The target was a winged helix-turn-helix transcriptional regulator from Candidatus Methanarcanum hacksteinii, or possibly one domain of it. The site considered here spanned parts of its helices, its strands and the neighbouring loops.

Target sequence: MELPATRSIHEGLDFEIVNKMESNPKITRTELASDLGVAESTISNHISSLIADGYIAREGSKKTGVWVILRK

The binder was a 119-residue nanobody, which started as: QVQLAETGGGLVQPGGARTLSCAASESISSFQFLGWYRQAPGKPRELVAEISNRGITRYGDSLKGRFTISRDNAANTVNLQMNNLAPEDTALYYCNAKKIEDERPSEYWGQGTQVTVSS

Predicted structure:
């Protein structure tokens, strides 16, 4: 239940997704799935969780938006 | 438009304690993160404390465990308990809230409340 006070994501798929978004803020769910070797549905589930927990958000329009990292 | 209002600032003696409170114009449960930042003259604004909608907290590196953030859903406030205050804690303290709607972030700031630790 409790996460470390200074760091919330340190490894695993969430870590890799956030790193890819940081390097390429326009990366798509399809590109993430290809790059990380998982199904798109897996990426979408992880992204939904990351958004709900406040780690990432999308800025701009739905078509031209970019990922912003709110917390690591 | 979300409004955040800080209270509790003022002059305090070294070693003293103080609680800052931030009231929000809408339910604090709608924000993914609520927090406190501070800015001393000539220095950049820095994180003091932050609490997530799931209750996860983080603190600025220089605080040595002296500060505690909490939320009070009944009062609709986010509070910062500051203990063992020192002159280096003198700063303007800002309430901050982050909301995410339809994957889009919004960030809100209060006006700030001054905390001055006299020698």
């Amino acid at each position: 239940m409790e996460l470390p006070a200074t760091r919330s994501i340190h490894e695993g798929l969430d870590f890799e997704i956030v790193n890819k978004m940081e390097s390429n803020p326009k990366i798509t769910r399809t590109e993430l799935a290809s790059d990380l070797g998982v199904a798109e549905s897996t990426i979408s589930n992880h992204i939904s969780s990351l958004i709900a927990d406040g780690y990432i958000a999308r800025e701009g329009s739905k078509k031209t938006g970019v990922w912003v990292i709110l917390r690591k | 438009q979300v409004q955040l209002a800080e209270t509790g600032g003022g002059l305090v003696q070294p070693g003293g304690a103080r609680t800052l409170s931030c009231a929000a114009s809408e339910s604090i449960s709608s924000f993914q993160f609520l927090g406190w930042y501070r800015q001393a003259p000539g220095k950049p604004r820095e994180l003091v404390a932050e609490i997530s909608n799931r209750g996860i907290t983080r603190y600025g590196d220089s605080l040595k465990g002296r500060f505690t953030i909490s939320r009070d859903n009944a009062a609709n406030t986010v509070n910062l308990q500051m203990n063992n205050l020192a002159p280096e804690d003198t700063a303007l303290y800002y309430c901050n809230a982050k909301k995410i709607e339809d994957e889009r972030p919004s960030e809100y700031w209060g006006q700030g409340t001054q905390v001055t630790v006299s020698s």

Numbering is sequential along each chain and follows no antibody scheme. Nothing was measured at the bench: all structures and effects on binding were computed. In each trial, a script mutated the binder's complementarity-determining regions (CDRs), starting from the incumbent, the best design so far.

Trial 1 combined R58K in CDR2 with R104E/P105L in CDR3. The old residues had no assignable contacts, because the starting design could not be placed reliably on the target. What the variant did to predicted binding was reduce it. It had no reliable placement either, so contacts could not explain the loss.

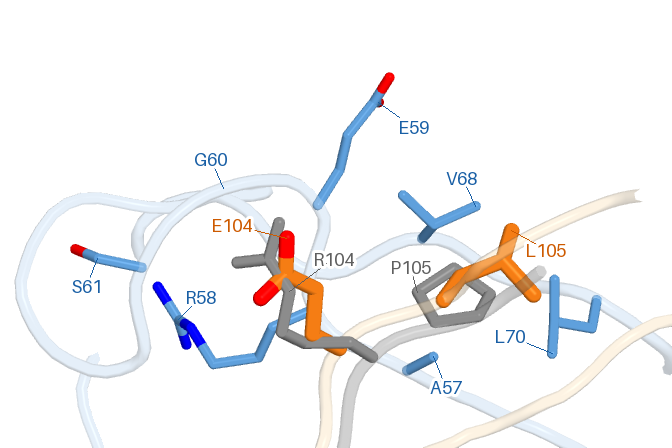
Binder mutations R104E/P105L are shown near target R58, E59 and L70, with old side chains gray, new ones orange and target residues blue. These views use one predicted model apiece and draw its polar contacts as dashes; the text follows the consensus of the predictions, so the two can differ.

Trial 2, again from the unplaced starting design, installed large aromatics with I56F/Y59W/R104Y. As a result, predicted affinity was lost. Aromatic rings can bury much surface, but no defined interface emerged.

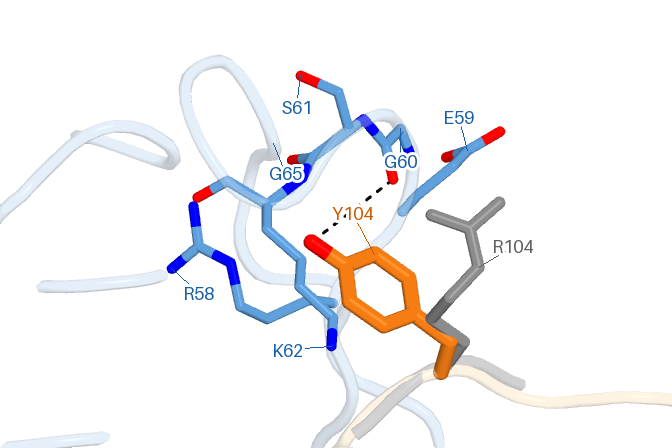
Binder mutation R104Y is shown beside target R58, S61 and K62.

Trial 3 looked at R54K/T57F/R58G, which replaced two CDR2 arginines and a threonine, all without known partners. The predicted call was reduced binding. The pose stayed uncertain, as did the cause.

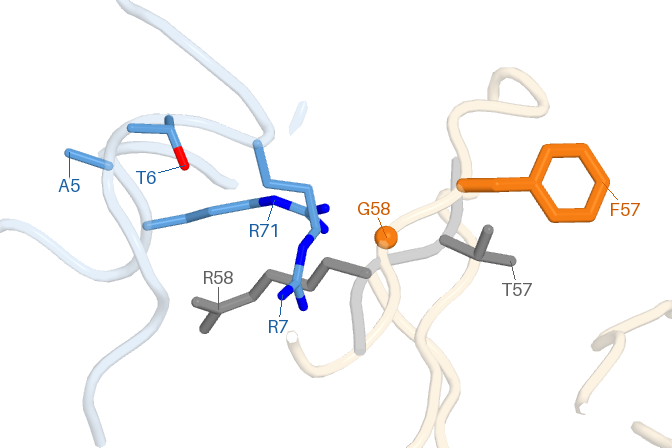
Binder mutations T57F/R58G are shown with target A5, T6, R7 and R71.

Trial 4 made I56L/R58I/R104L, exchanging an isoleucine for its isomer and two positive charges for aliphatic groups. With this combination, modelled binding suffered. The added hydrophobicity did not settle the binder onto a site.

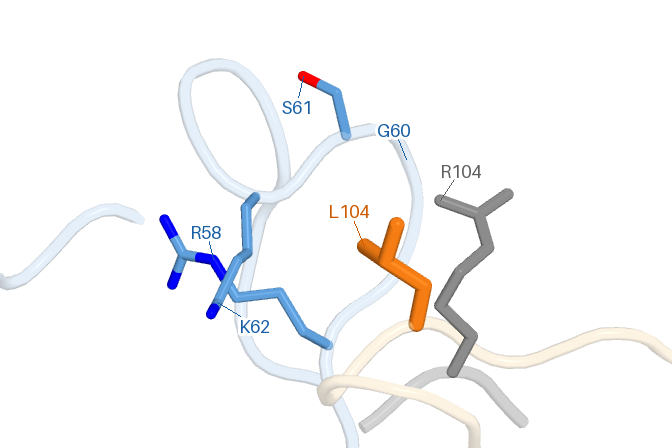
Binder mutation R104L is shown with target R58, G60, S61 and K62.

Trial 5 altered only CDR3, with I100V/R104H/P105V, removing a proline's backbone constraint among other changes. Any interface with the target was predicted to be less stable afterward, and there was no trustworthy structure to say why.

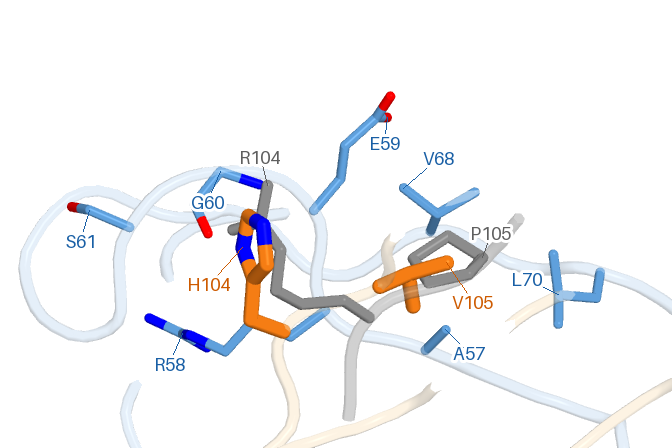
Binder mutations R104H/P105V are shown near target R58, E59 and L70.

Trial 6 tested T57I alone, keeping a branched side chain but removing its hydroxyl. With it introduced, computed affinity fell. The binder still lacked a dependable pose.

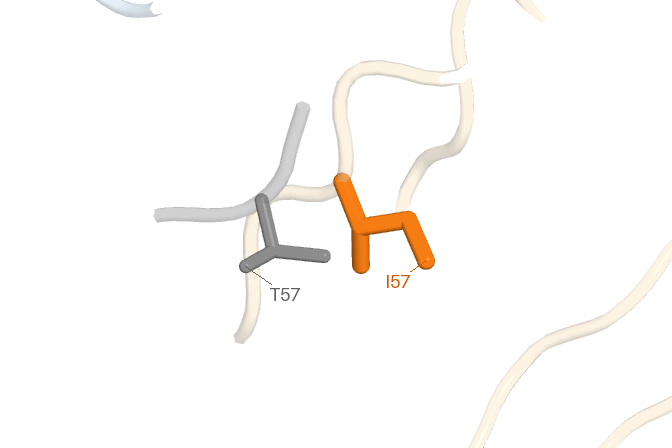
Binder mutation T57I is shown with no target residue near enough to draw.

Trial 7 made I56K/R58S/I100L, moving a positive charge along CDR2 and reshaping a CDR3 side chain. Its predicted effect was to reduce binding, again without interpretable contacts.

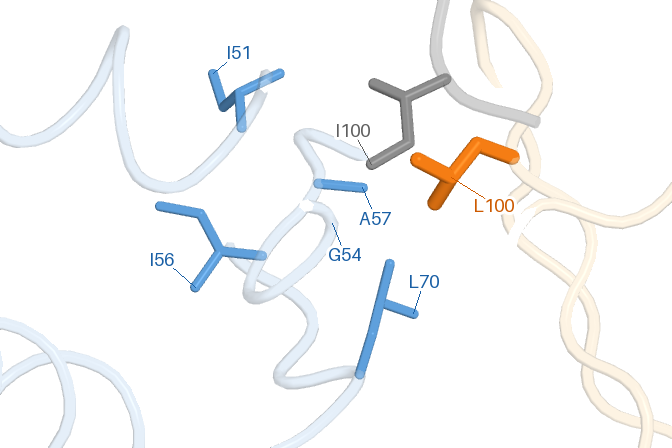
Binder mutation I100L is shown with target I51, A57 and L70.

Trial 8, Q32R/R54G/I100V, added an arginine to CDR1, took one from CDR2 and shortened a CDR3 side chain. Predicted affinity was lost as a result, and the binding mode remained unresolved.

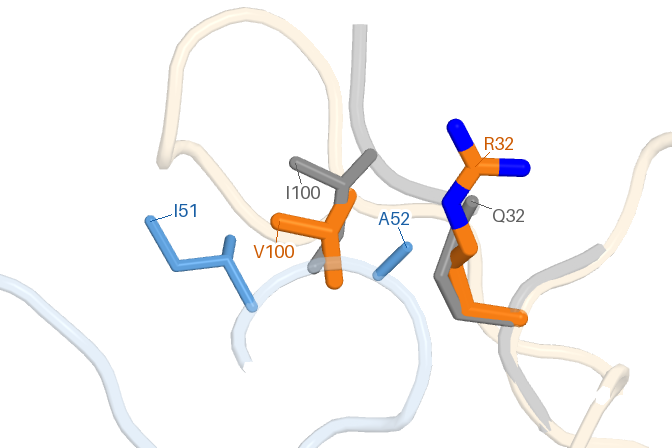
Binder mutations Q32R/I100V are shown near target I51 and A52, with the old binder laid onto the new pose.

Trial 9 examined F33Y/E50D/R104S, which added a ring hydroxyl, shortened an acid and removed a positive charge. The prediction was weaker binding. No clear pose appeared, and the starting design remained the incumbent.

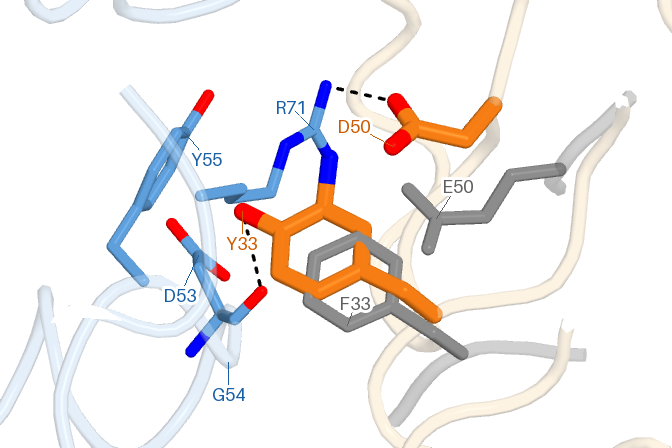
Binder mutations F33Y/E50D are shown with target D53, G54, Y55 and R71.

Trial 10 put an aliphatic residue in each CDR with F33L/R58I/P105L, at positions with no established contacts. Here predicted binding improved, and the variant became the incumbent. A pose could now be read: binder L33 rested against target G54, L70 and R71, binder L105 also met L70, and binder I58 grazed R71. The leucines plausibly formed a hydrophobic patch around target L70. R58I and P105L had each appeared in a losing combination, but that did not isolate F33L as the cause.

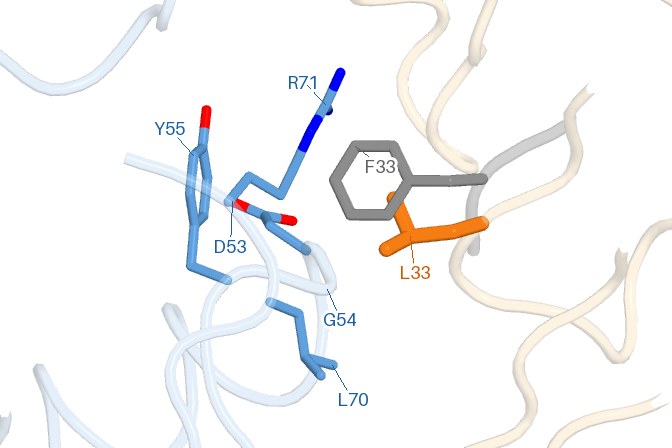
Binder mutation F33L is shown with target G54, L70 and R71.

Trial 11 tested I56D alone. Binder I56 had lain against target S8 and made a backbone hydrogen bond to target R71. The modelled interface was far more stable afterward, and the mutation was kept. D56 formed a salt bridge with R71, although binder L33 lost contact with target G54. A short acid probably suited the surroundings of this arginine better than a hydrocarbon did.

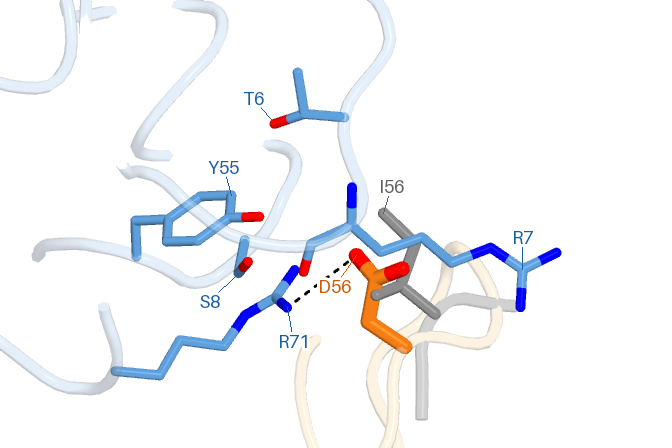
Binder mutation I56D is shown with target T6, S8 and R71.

Trial 12 made L33F/N53Y/D56E. Binder L33 had touched target L70 and R71, N53 had hydrogen-bonded to the backbone of target A52, and D56 had paired with R71. With these mutations, predicted affinity fell sharply. The pose became unreliable, perhaps because three larger side chains crowded a close-fitting surface.

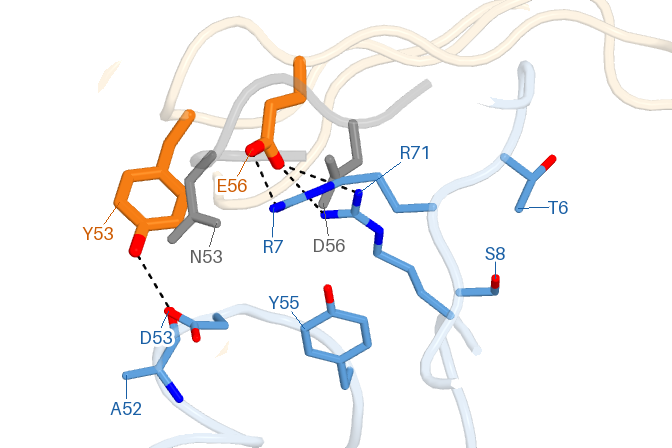
Binder mutations N53Y/D56E are shown near target A52, D53 and R71.

Trial 13 tested Q32N, removing one methylene from a glutamine that had rested on target G54. What this did to modelled binding was reduce it greatly. N32 hydrogen-bonded to the backbone of target I51 and A52, and binder L33 regained target G54 but lost L70. Binder S52 and N53 lost their hydrogen bonds, while binder R54 approached the like-charged target R7. The shorter amide seemingly gained its bonds by pulling its neighbours out of position.

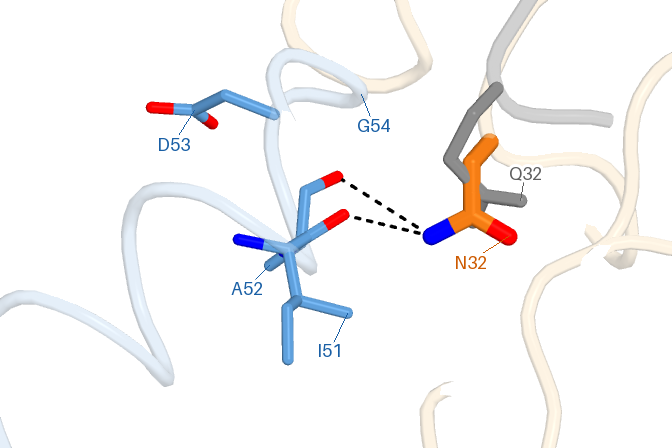
Binder mutation Q32N is shown with target I51, A52, D53 and G54.

Trial 14 made S52N/D102E/R104L. Binder S52 had hydrogen-bonded to target R71 and binder R104 to the backbone of target G60, while D102 had no steady partner. Predicted affinity was gained as a result, and all three were carried forward. N52 bonded to the backbone of target D53 and leaned on R71, E102 formed a salt bridge with target K62, and L104 lay against target R58, S61 and K62.

A longer acid and one fewer arginine plausibly suited that basic patch, though the contributions were not separated. Elsewhere, binder E50 took over the R71 salt bridge from D56, which now made a backbone hydrogen bond there. Binder L33 replaced Q32 against target G54, and binder I100 left target L70.

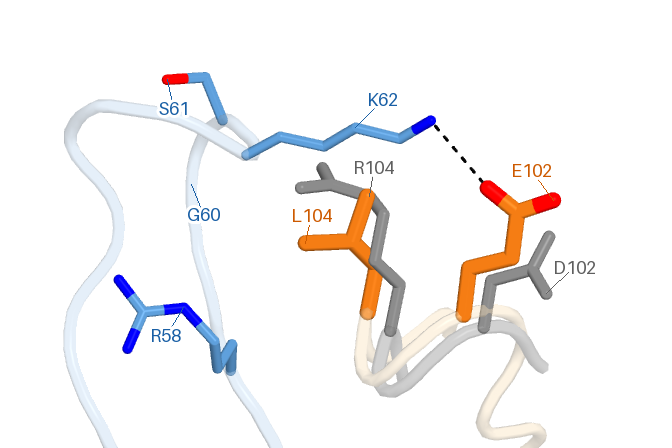
Binder mutations D102E/R104L are shown with target R58, G60, S61 and K62.

Trial 15 looked at L33S/D56E/E102Y. Binder L33 had covered target G54, L70 and R71, D56 had contacted target T6 and R71, and E102 had paired with K62. The predicted call was much weaker binding. S33 and Y102 found no steady partners, and binder L104 lost K62. E56 kept the backbone bond, hydrogen-bonded to target Y55 and formed a salt bridge with R71, while binder E50 lost its own. The new bonds apparently could not repay the lost packing and charge pairs.

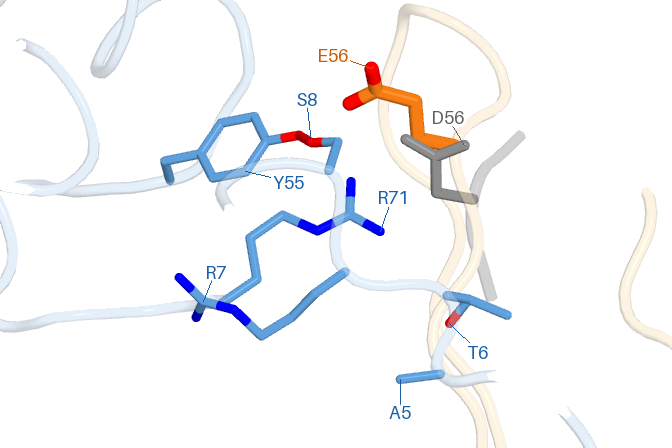
Binder mutation D56E is shown with target T6, Y55 and R71.

Trial 16 made E50A/D56Q/L104F, replacing both binder acids at target R71 and the leucine against target R58, S61 and K62. In this case, computed binding suffered badly. A50 had no lasting contact, binder N52 shifted its packing from R71 to target D53, and binder L33 left G54. Yet Q56 bonded to target Y55, F104 also reached target G60, and binder T57 gained a backbone bond to R71. Leaving R71 without a countercharge may have outweighed these additions.

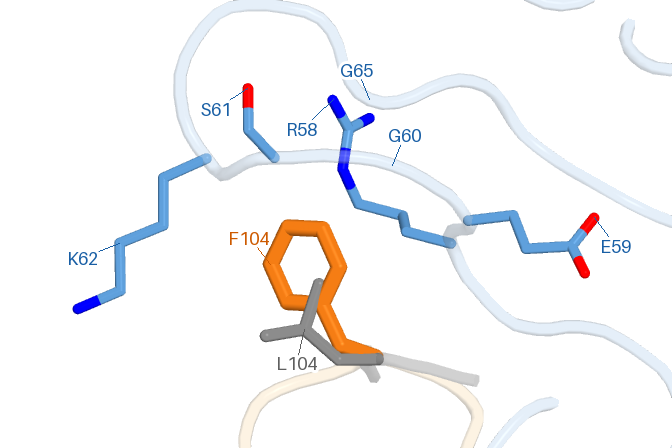
Binder mutation L104F is shown with target R58, G60, S61 and K62.

Trial 17 made R54D/D56H/I100Y. Binder R54 had touched target D53 and bonded to the backbone of A5, D56 had met T6 and R71, and I100 had nestled against target I51 and A57. The interface was predicted to be far less stable afterward. No reliable pose remained, so repulsion between binder D54 and target D53, or crowding by the tyrosine, could only be conjectured.

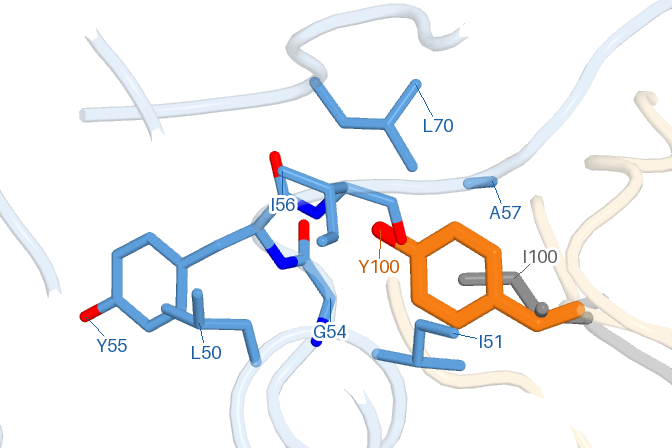
Binder mutation I100Y is shown near target I51, A57 and L70, with the variant laid onto the earlier design's pose.

Trial 18 made S29T/S30I/T57I. Neither CDR1 serine had a steady target contact, and binder T57 had only brushed R71. With these introduced, predicted affinity rose, and the variant became the incumbent. T29 and I30 still lacked partners and I57 remained marginal, but binder E50 added a backbone hydrogen bond to R71. The mutated residues' contacts did not explain the gain, which may have been indirect. T57I alone had lost in trial 6, so its companions or the changed background probably mattered.

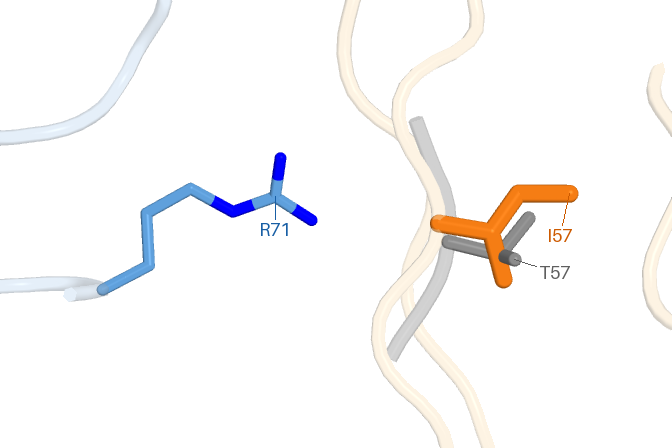
Binder mutation T57I is shown with target R71.

This last variant was the best overall, with a confidently modelled interface and far better predicted binding than the start. It carried S29T/S30I/F33L/S52N/I56D/T57I/R58I/D102E/R104L/P105L.

Final sequence: QVQLAETGGGLVQPGGARTLSCAASESITIFQLLGWYRQAPGKPRELVAEINNRGDIIYGDSLKGRFTISRDNAANTVNLQMNNLAPEDTALYYCNAKKIEEELLSEYWGQGTQVTVSS

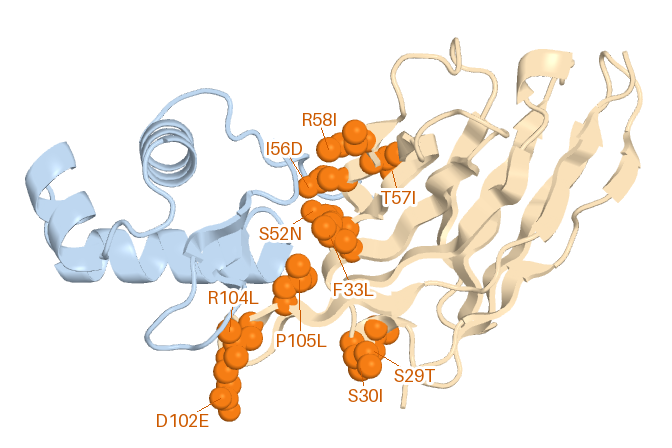
The whole final complex is shown with the target pale blue, the binder pale orange and side chains that differ from the start as orange spheres.

The predictions favored a binder that surrounded target R71, with an acid at position 50 for the salt bridge, aspartate at 56, and N52, L33 and I58 alongside. They favored aliphatic side chains for packing: binder L33 and L105 on target L70, I100 on target I51 and A57, and L104 on target R58, S61 and K62. Complementary charges completed the interface, pairing binder E102, E103 and R54 with target K62, R29 and D53 respectively, while binder E103 and L105 bonded backbone to backbone with target R58.

The clearest predicted preferences, from single mutations, were aspartate over isoleucine at binder position 56 and glutamine over asparagine at 32. Combined mutations argued more tentatively against removing the acids facing R71 and K62, reversing the charge at binder position 54, placing serine at 33, or putting aromatics at 33, 53 or 100. New hydrogen bonds were not favored when they came at the expense of this arrangement.